Interviewer: What surface of the target does this nanobody cover? The target is a response regulator receiver protein from Nitrosopumilus, possibly a single domain of it.

Target sequence: MGLTVQTCIIVDDDVQITELFSELMSLQGLTVLATGHNGLDAIKLYEKHNPDVVFLDVEMPKLNGIQALKEIKEIDSSANVVIVTGSTSGDIEKQLKENGVTEIVYKPFDIKKIGKIIESLNDTVSIYQ

Starting nanobody: QVQLVESGGGVVQPGRSLRLSCAASGFIFRRYVMGWYRQAPGKQRELVASIKGLNGRTYYADSVKGRFTISRDNSKNTMYLQMNSLKPEDTAVYYCAKGQAYGYGIEFDVWGQGTQVTVSS

The two are predicted to dock like this:
Amino acid sequence: MGLTVQTCIIVDDDVQITELFSELMSLQGLTVLATGHNGLDAIKLYEKHNPDVVFLDVEMPKLNGIQALKEIKEIDSSANVVIVTGSTSGDIEKQLKENGVTEIVYKPFDIKKIGKIIESLNDTVSIYQ
Amino acid sequence: QVQLVESGGGVVQPGRSLRLSCAASGFIFRRYVMGWYRQAPGKQRELVASIKGLNGRTYYADSVKGRFTISRDNSKNTMYLQMNSLKPEDTAVYYCAKGQAYGYGIEFDVWGQGTQVTVSS
């Protein structure tokens, strides 16, 4: 029928956030393949694990989330990248959309919004043309 | 410049098989999701199958699932569509397409010229 999202990686420089988010994703039925804490981790873990979705913070050391999104899309043009961030400007939102972000989620987490995102990923098995 | 060249189309009887090929150039093939579309006369173009570059995951339209198999050889920059148990309703021009994610979906932005597949008695 369509793609079923089963696996993810979570990248945020805050270990408490990655731990909380990992538990939330497990409750949604996803396997968390790995966690990382900077944009370089995001790229390395994406190549290693080939996850169905990446949850990625924007403001991270070494390589920020916008740059990590760009690099991941260059590795895999079909990557599902969900940005999870505390706040953003209109310019940052524009850059994220221009680079093909799947969705932007604002902290603090809304568990219902996360559930709807996962449902949308599972329901978008029909590929737009 | 990006080029996609389809081959392998033809005229066949119902129940027979064809294999389509798409030779790609001008981009790093393994990084892109690729798809096969078809367009029958008077119909809108529809996605038949797609395949991701990195993990090889596939999608099939319900009308072809179990009969068609998409594959790719990243070392040869080539995508294939094995079409078994062909039916008259599979008659269409088949297009190779290159895509990338756009929101929750995939946008296919570069297309080949197409190859005709005709299934008739």
């Amino acid at each position: 029928m369509g793609l079923t999202v089963q696996t993810c990686i979570i990248v945020d420089d805050d270990v408490q956030i990655t731990e909380l988010f990992s538990e939330l994703m497990s409750l949604q039925g996803l396997t968390v393949l790995a966690t990382g804490h900077n944009g370089l981790d995001a790229i390395k873990l994406y190549e290693k694990h080939n996850p169905d979705v990446v949850f990625l913070d924007v403001e991270m050391p070494k390589l920020n989330g916008i740059q990590a999104l760009k690099e991941i899309k260059e590795i895999d043009s079909s990557a599902n990248v969900v940005i999870v961030t505390g706040s953003t400007s209109g310019d940052i939102e524009k850059q994220l959309k221009e680079n093909g972000v799947t969705e932007i989620v604002y902290k603090p987490f809304d568990i219902k919004k996360i559930g709807k995102i996962i449902e949308s990923l599972n329901d978008t098995v029909s590929i737009y043309q | 410049q990006v080029q996609l060249v389809e081959s392998g189309g033809g005229v066949v009887q119902p129940g027979r098989s064809l294999r389509l090929s798409c030779a790609a150039s001008g981009f790093i093939f393994r990084r892109y999701v690729m798809g096969w579309y078809r367009q029958a006369p008077g119909k809108q173009r529809e996605l038949v199958a797609s395949i991701k570059g990195l993990n090889g995951r596939t999608y099939y339209a319900d009308s072809v699932k179990g009969r068609f198999t998409i594959s790719r050889d990243n070392s040869k920059n080539t995508m294939y569509l094995q079409m078994n148990s062909l039916k008259p309703e599979d008659t269409a021009v088949y297009y190779c397409a290159k895509g990338q994610a756009y929101g929750y979906g995939i946008e296919f932005d570069v297309w080949g010229q197409g190859t005709q597949v005709t299934v008739s008695s």

Designer: It covers the end of a target helix and the following loop, E74 to S78. To one side, the nanobody's CDR2 loop reaches target N50 and D52. To the other, CDR3 meets a patch around target E103 and L121. Numbering is sequential along each chain, with no antibody scheme. All structures and outcomes here are computed rather than measured, and each effect reflects how a structure prediction model rates the interface.

Interviewer: The opening round is Y104N, in CDR3. What does the tyrosine touch?

Designer: It lies against target T102, E103, I117, S120 and L121, and hydrogen bonds to E103. The change brings a large predicted loss, and the nanobody can no longer be placed reliably. Asparagine is probably too small and polar to cover this partly hydrophobic patch.

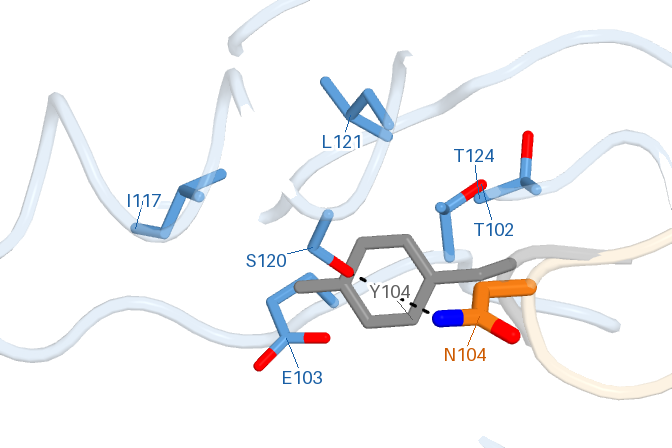
Y104N beside target T102, E103, I117, S120 and L121, with the old side chain gray, the new one orange and target residues blue. Only one of the repeated predictions is pictured each time, with dashes for its possible hydrogen bonds; the text follows the consensus of the predictions, so the two can differ.

Interviewer: How about K52T and R57Y together, in CDR2?

Designer: Binder K52 rests against target S78, and binder R57 forms a salt bridge with target D52. The predicted effect is strongly negative, with no dependable model of the complex. Losing the charge pair is a plausible cause, but the two changes cannot be separated.

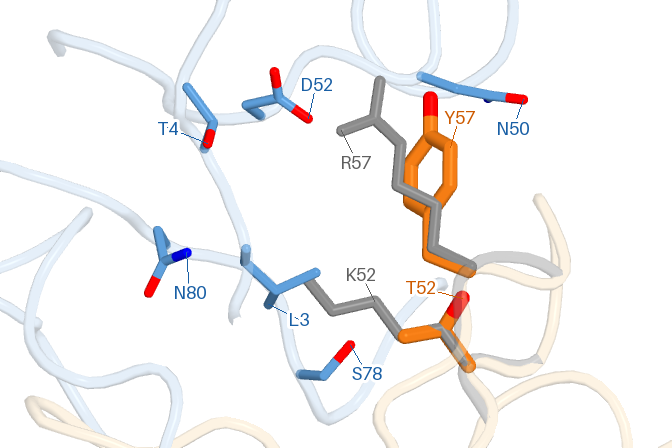
K52T and R57Y, laid onto the earlier design's pose, near target L3, N50, D52 and S78.

Interviewer: What does G103F do in CDR3?

Designer: The glycine only grazes target V101 and T102. Phenylalanine gives a large predicted loss and leaves the docking uncertain. The ring may not fit, or the loop may need a backbone shape that glycine adopts more easily.

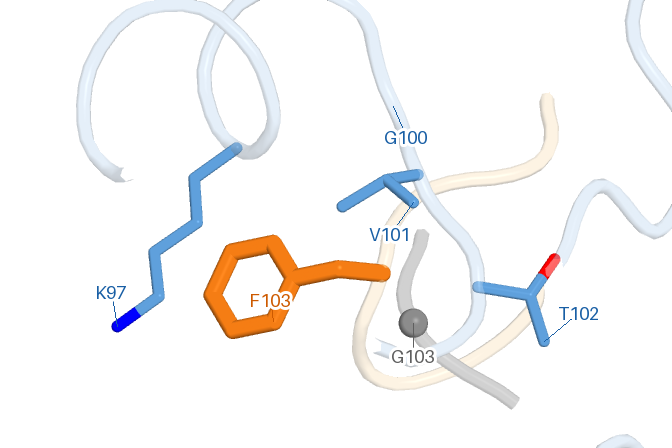
G103F near target K97, V101 and T102.

Interviewer: And I106V, further along that loop?

Designer: The isoleucine contacts target S78. The predicted effect is neutral, so it stays. Valine makes a backbone hydrogen bond with target I127 instead, while binder R57 settles against target D52 and binder L54 leaves target Y46. These exchanges may roughly cancel.

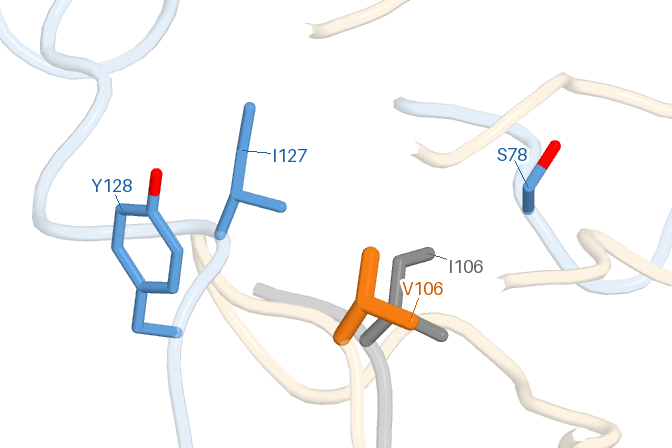
I106V with target S78, I127 and Y128.

Interviewer: What happens with Y59S in CDR2?

Designer: The tyrosine leans on V125 in the target's tail. There is no clear predicted gain or loss, and the change is not kept. Serine just brushes target L3, and binder N55 loses its packing against target N50. The ring seems to contribute little in this design.

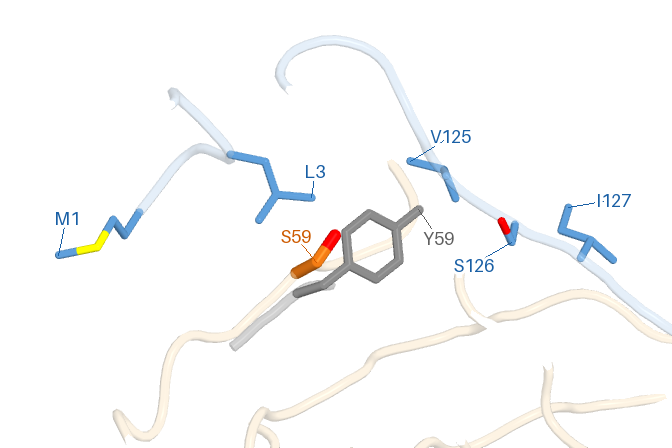
Y59S near target L3, V125 and I127.

Interviewer: Over in CDR1, what about Y32R?

Designer: This tyrosine sits against target S77. Replacing it causes a large predicted loss, and no convincing arrangement emerges. One contact hardly explains that much, so the ring may also support the nanobody's own loops.

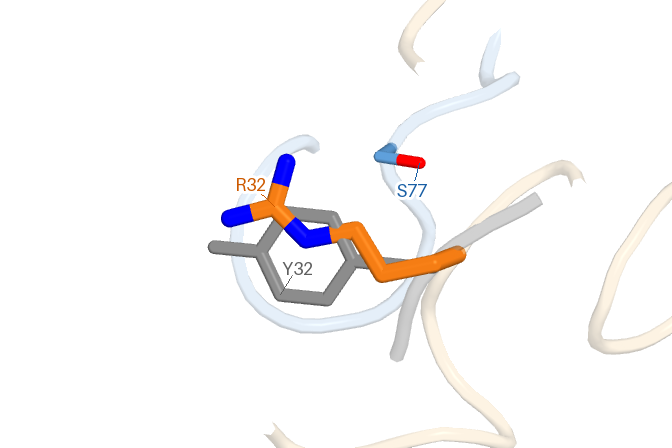
Y32R beside target S77.

Interviewer: How does Q100E fare in CDR3?

Designer: The glutamine also touches target S77. The prediction is essentially unchanged, so glutamine remains. Glutamate keeps that contact, while binder N55 trades packing against target N50 for a hydrogen bond to target D52, and binder L54 loses target Y46. Similar size may be enough here, despite the new charge.

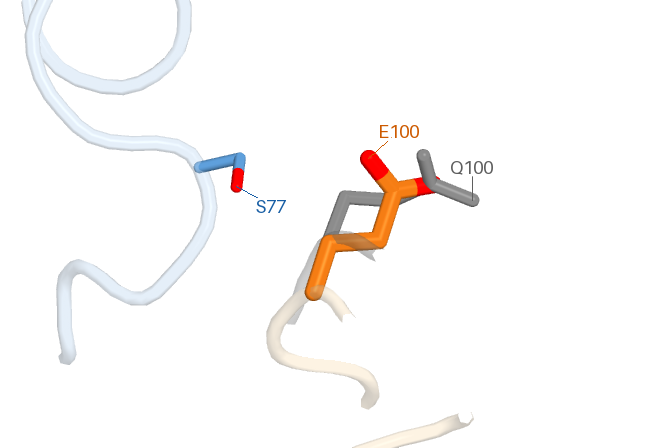
Q100E beside target S77.

Interviewer: And V33A in CDR1?

Designer: The valine contacts target S78, and its backbone hydrogen bonds to target S77. The predicted effect is neutral, leaving the start as the best design so far. Alanine hardly reaches target S78, and binder L54 loses target Y46. However, binder K52 gains hydrogen bonds to target S78 and N80, and binder G53 to target S78, which may compensate.

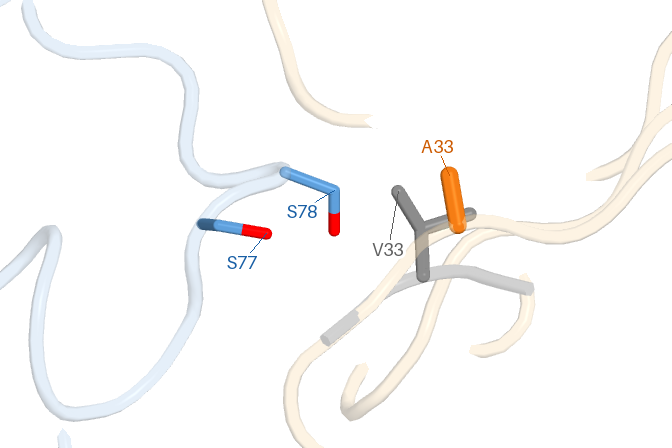
V33A with target S77 and S78.

Interviewer: What comes of A101R in CDR3?

Designer: The alanine touches target S78 and shares a backbone hydrogen bond with target S77. This round gives a predicted gain, and the change is carried forward. Arginine keeps those contacts and adds hydrogen bonds to target N80, to the backbone of target S78 and, through its own backbone, to target K73. It also lies along target N80, while binder R57 picks up target L3. A long side chain rich in hydrogen bond donors probably reaches polar groups that alanine cannot.

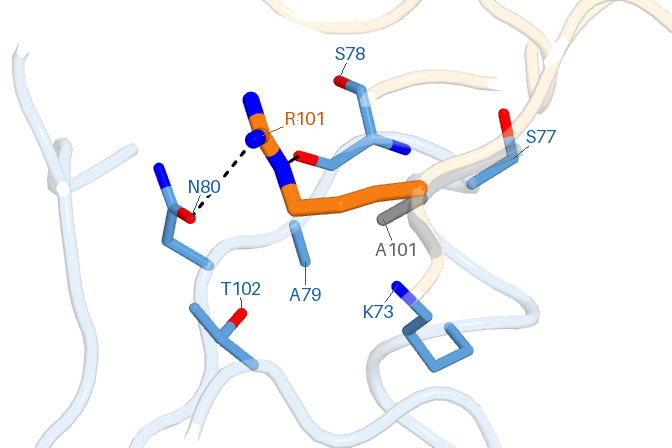
A101R among target K73, S77, S78 and N80.

Interviewer: On that design, what does G105R do?

Designer: This CDR3 glycine has no consistent contact with the target. The predicted effect is positive, making this the best design so far. The arginine only skims target S126 and I127, but binder S50 now touches and hydrogen bonds to target Y128, and binder N55 hydrogen bonds to target D52. The benefit may be indirect, through how the loops and the target's tail settle together.

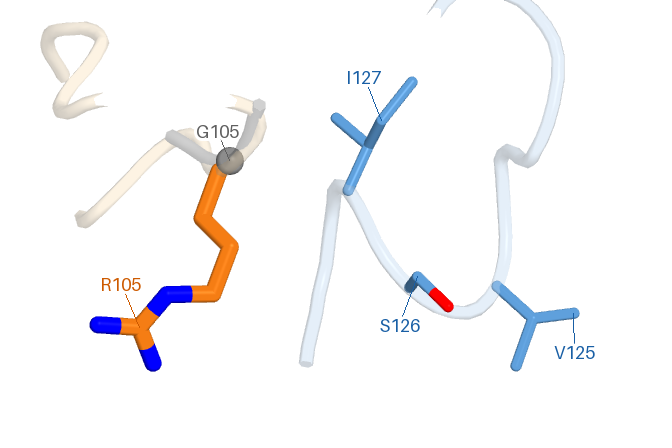
G105R near target V125, S126 and I127.

Interviewer: What about pairing K52V with N55K in CDR2?

Designer: Binder K52 contacts target S78, while binder N55 hydrogen bonds to target D52 and the backbone of target N50. The pair yields a predicted gain, and both are kept. The valine meets target L3. The new lysine keeps the bond to target N50, rests against it and forms a salt bridge with target D52. Binder G53 and R57 add hydrogen bonds to target S78 and L3 respectively, and binder R105 lies against target Q129. Matching hydrophobic groups and opposite charges could both help, but neither change is tested alone.

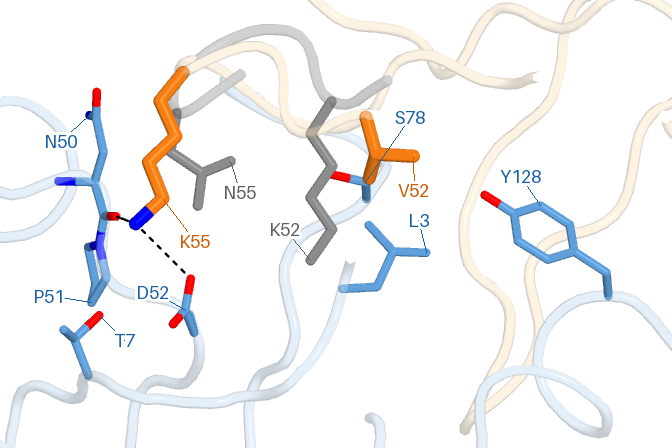
K52V and N55K with target L3, N50, D52 and S78.

Interviewer: And R101Q with R105Y in CDR3?

Designer: Binder R101 hydrogen bonds with target K73, S77, S78 and N80. Binder R105 touches target Q129 and bonds to its backbone. The result is a large predicted loss. Glutamine retains much of the network but drops the bond to the target S78 backbone, and tyrosine moves to target V125 and I127. Binder Y59 gains target M1, but binder V33 loses target S78 and binder S50 loses target Y128. Removing two positive charges may hurt against this acidic target, though each change's share is unclear.

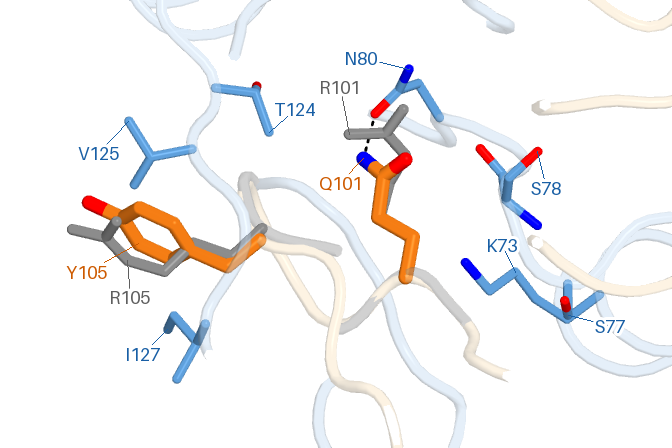
R101Q and R105Y near target S77, S78, N80, V125 and I127.

Interviewer: What does R105W do by itself?

Designer: It replaces the arginine that touches and hydrogen bonds to target Q129. The predicted effect is negative, so arginine stays. Tryptophan lies against target S126 and Q129 without that bond, suggesting that a flexible, charged donor suits the end of the target chain better than a ring.

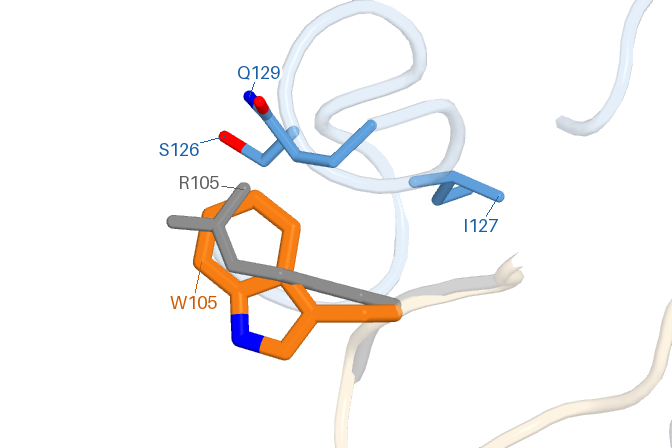
R105W with target S126, I127 and Q129.

Interviewer: How does Y59F compare with the best design so far?

Designer: That CDR2 tyrosine now contacts target L3, T124 and Y128. The predicted effect is neutral, and tyrosine is retained. Phenylalanine touches the same residues, so the hydroxyl appears dispensable in this arrangement.

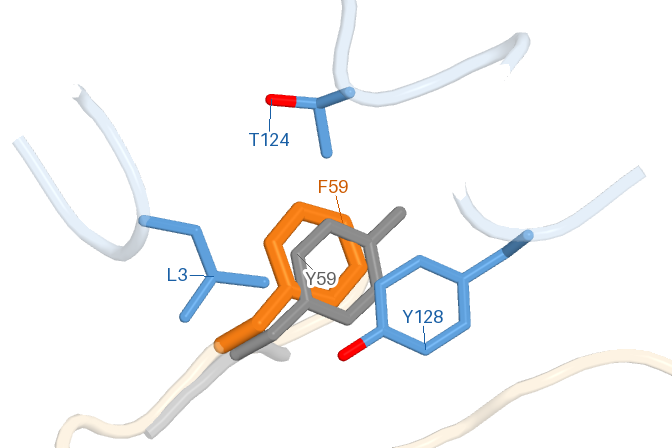
Y59F with target L3, T124 and Y128.

Interviewer: What about G103Y in CDR3?

Designer: The glycine makes only glancing contact with target N80, G100, V101 and T102. Tyrosine produces a predicted loss and is dropped. Its ring reaches target K97, but as with phenylalanine, the bulk or reduced backbone freedom probably disturbs the loop.

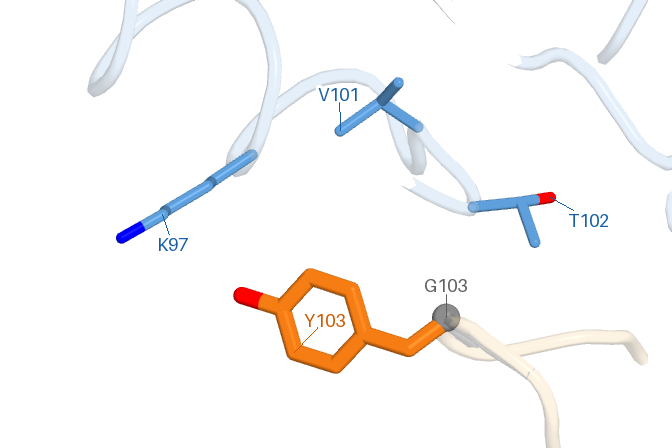
G103Y near target K97, V101 and T102.

Interviewer: And S50P, at the start of CDR2?

Designer: The serine touches and hydrogen bonds to target Y128. Proline brings a predicted gain and is carried forward. It sits against target V125, and the pose shifts. In the binder's framework, Y37 now bonds to the backbone of target S126 and touches target Q129, while Q44 meets target Y128. Binder L47 loses target Y128, binder V52 loses target L3, and binder R57 loses its bond to that leucine's backbone. Proline's nonpolar ring may help the target's tail lie along the framework, although so much moves that the cause is uncertain.

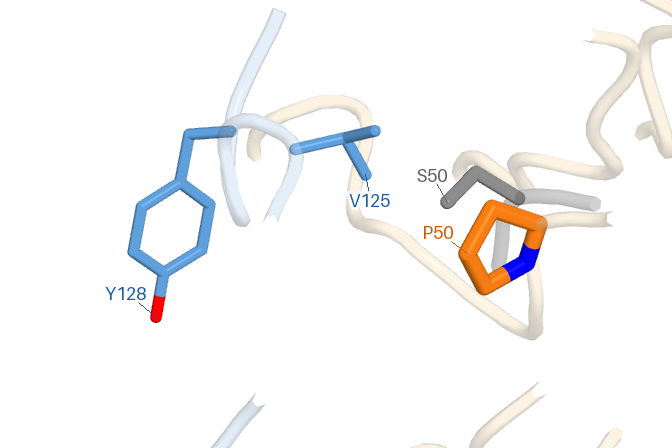
S50P with target V125 and Y128.

Interviewer: What happens with R101Y in CDR3?

Designer: The arginine now hydrogen bonds with target S77, S78, N80 and N122, and forms a salt bridge with target D123. The predicted effect is strongly negative, and the complex has no reliable placement. Tyrosine probably cannot reproduce that combination of charge and hydrogen bonding, so arginine stays.

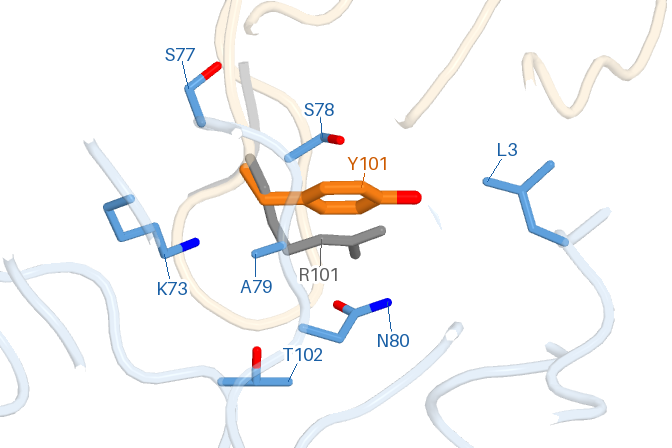
R101Y among target K73, S77, S78 and N80.

Interviewer: Which design comes out best overall?

Designer: The one carrying S50P, K52V, N55K, A101R and G105R. It shows a large predicted gain over the start, with a confidently modelled interface, though whether it really binds is unknown.

Final sequence: QVQLVESGGGVVQPGRSLRLSCAASGFIFRRYVMGWYRQAPGKQRELVAPIVGLKGRTYYADSVKGRFTISRDNSKNTMYLQMNSLKPEDTAVYYCAKGQRYGYRIEFDVWGQGTQVTVSS

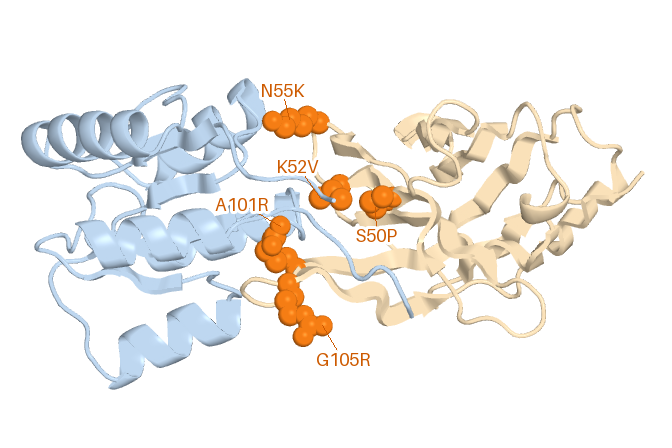
The whole final complex, with the target pale blue, the binder pale orange and side chains that differ from the start as orange spheres.

Interviewer: So what does this target want from a binder?

Designer: The predictions favor a hold on the target's S77 and S78 loop through CDR1 and an arginine at binder 101, which also reaches target N80 and D123. On one flank, they favor tyrosine at binder 104 over the patch around target E103 and L121. On the other, they favor positive side chains at binder 55 and 57 near target D52, with valine at binder 52, though that evidence comes from paired changes. Toward the target's tail, they favor proline at binder 50 and arginine at binder 105, the latter perhaps acting indirectly.

Binder positions 33, 59, 100 and 106 tolerate the substitutions tried, with no predicted gain. The changes to avoid in the binder, by these predictions, are aromatic rings at 101, 103 or 105, a small polar residue in place of Y104, arginine in place of Y32, and the combinations K52T with R57Y and R101Q with R105Y.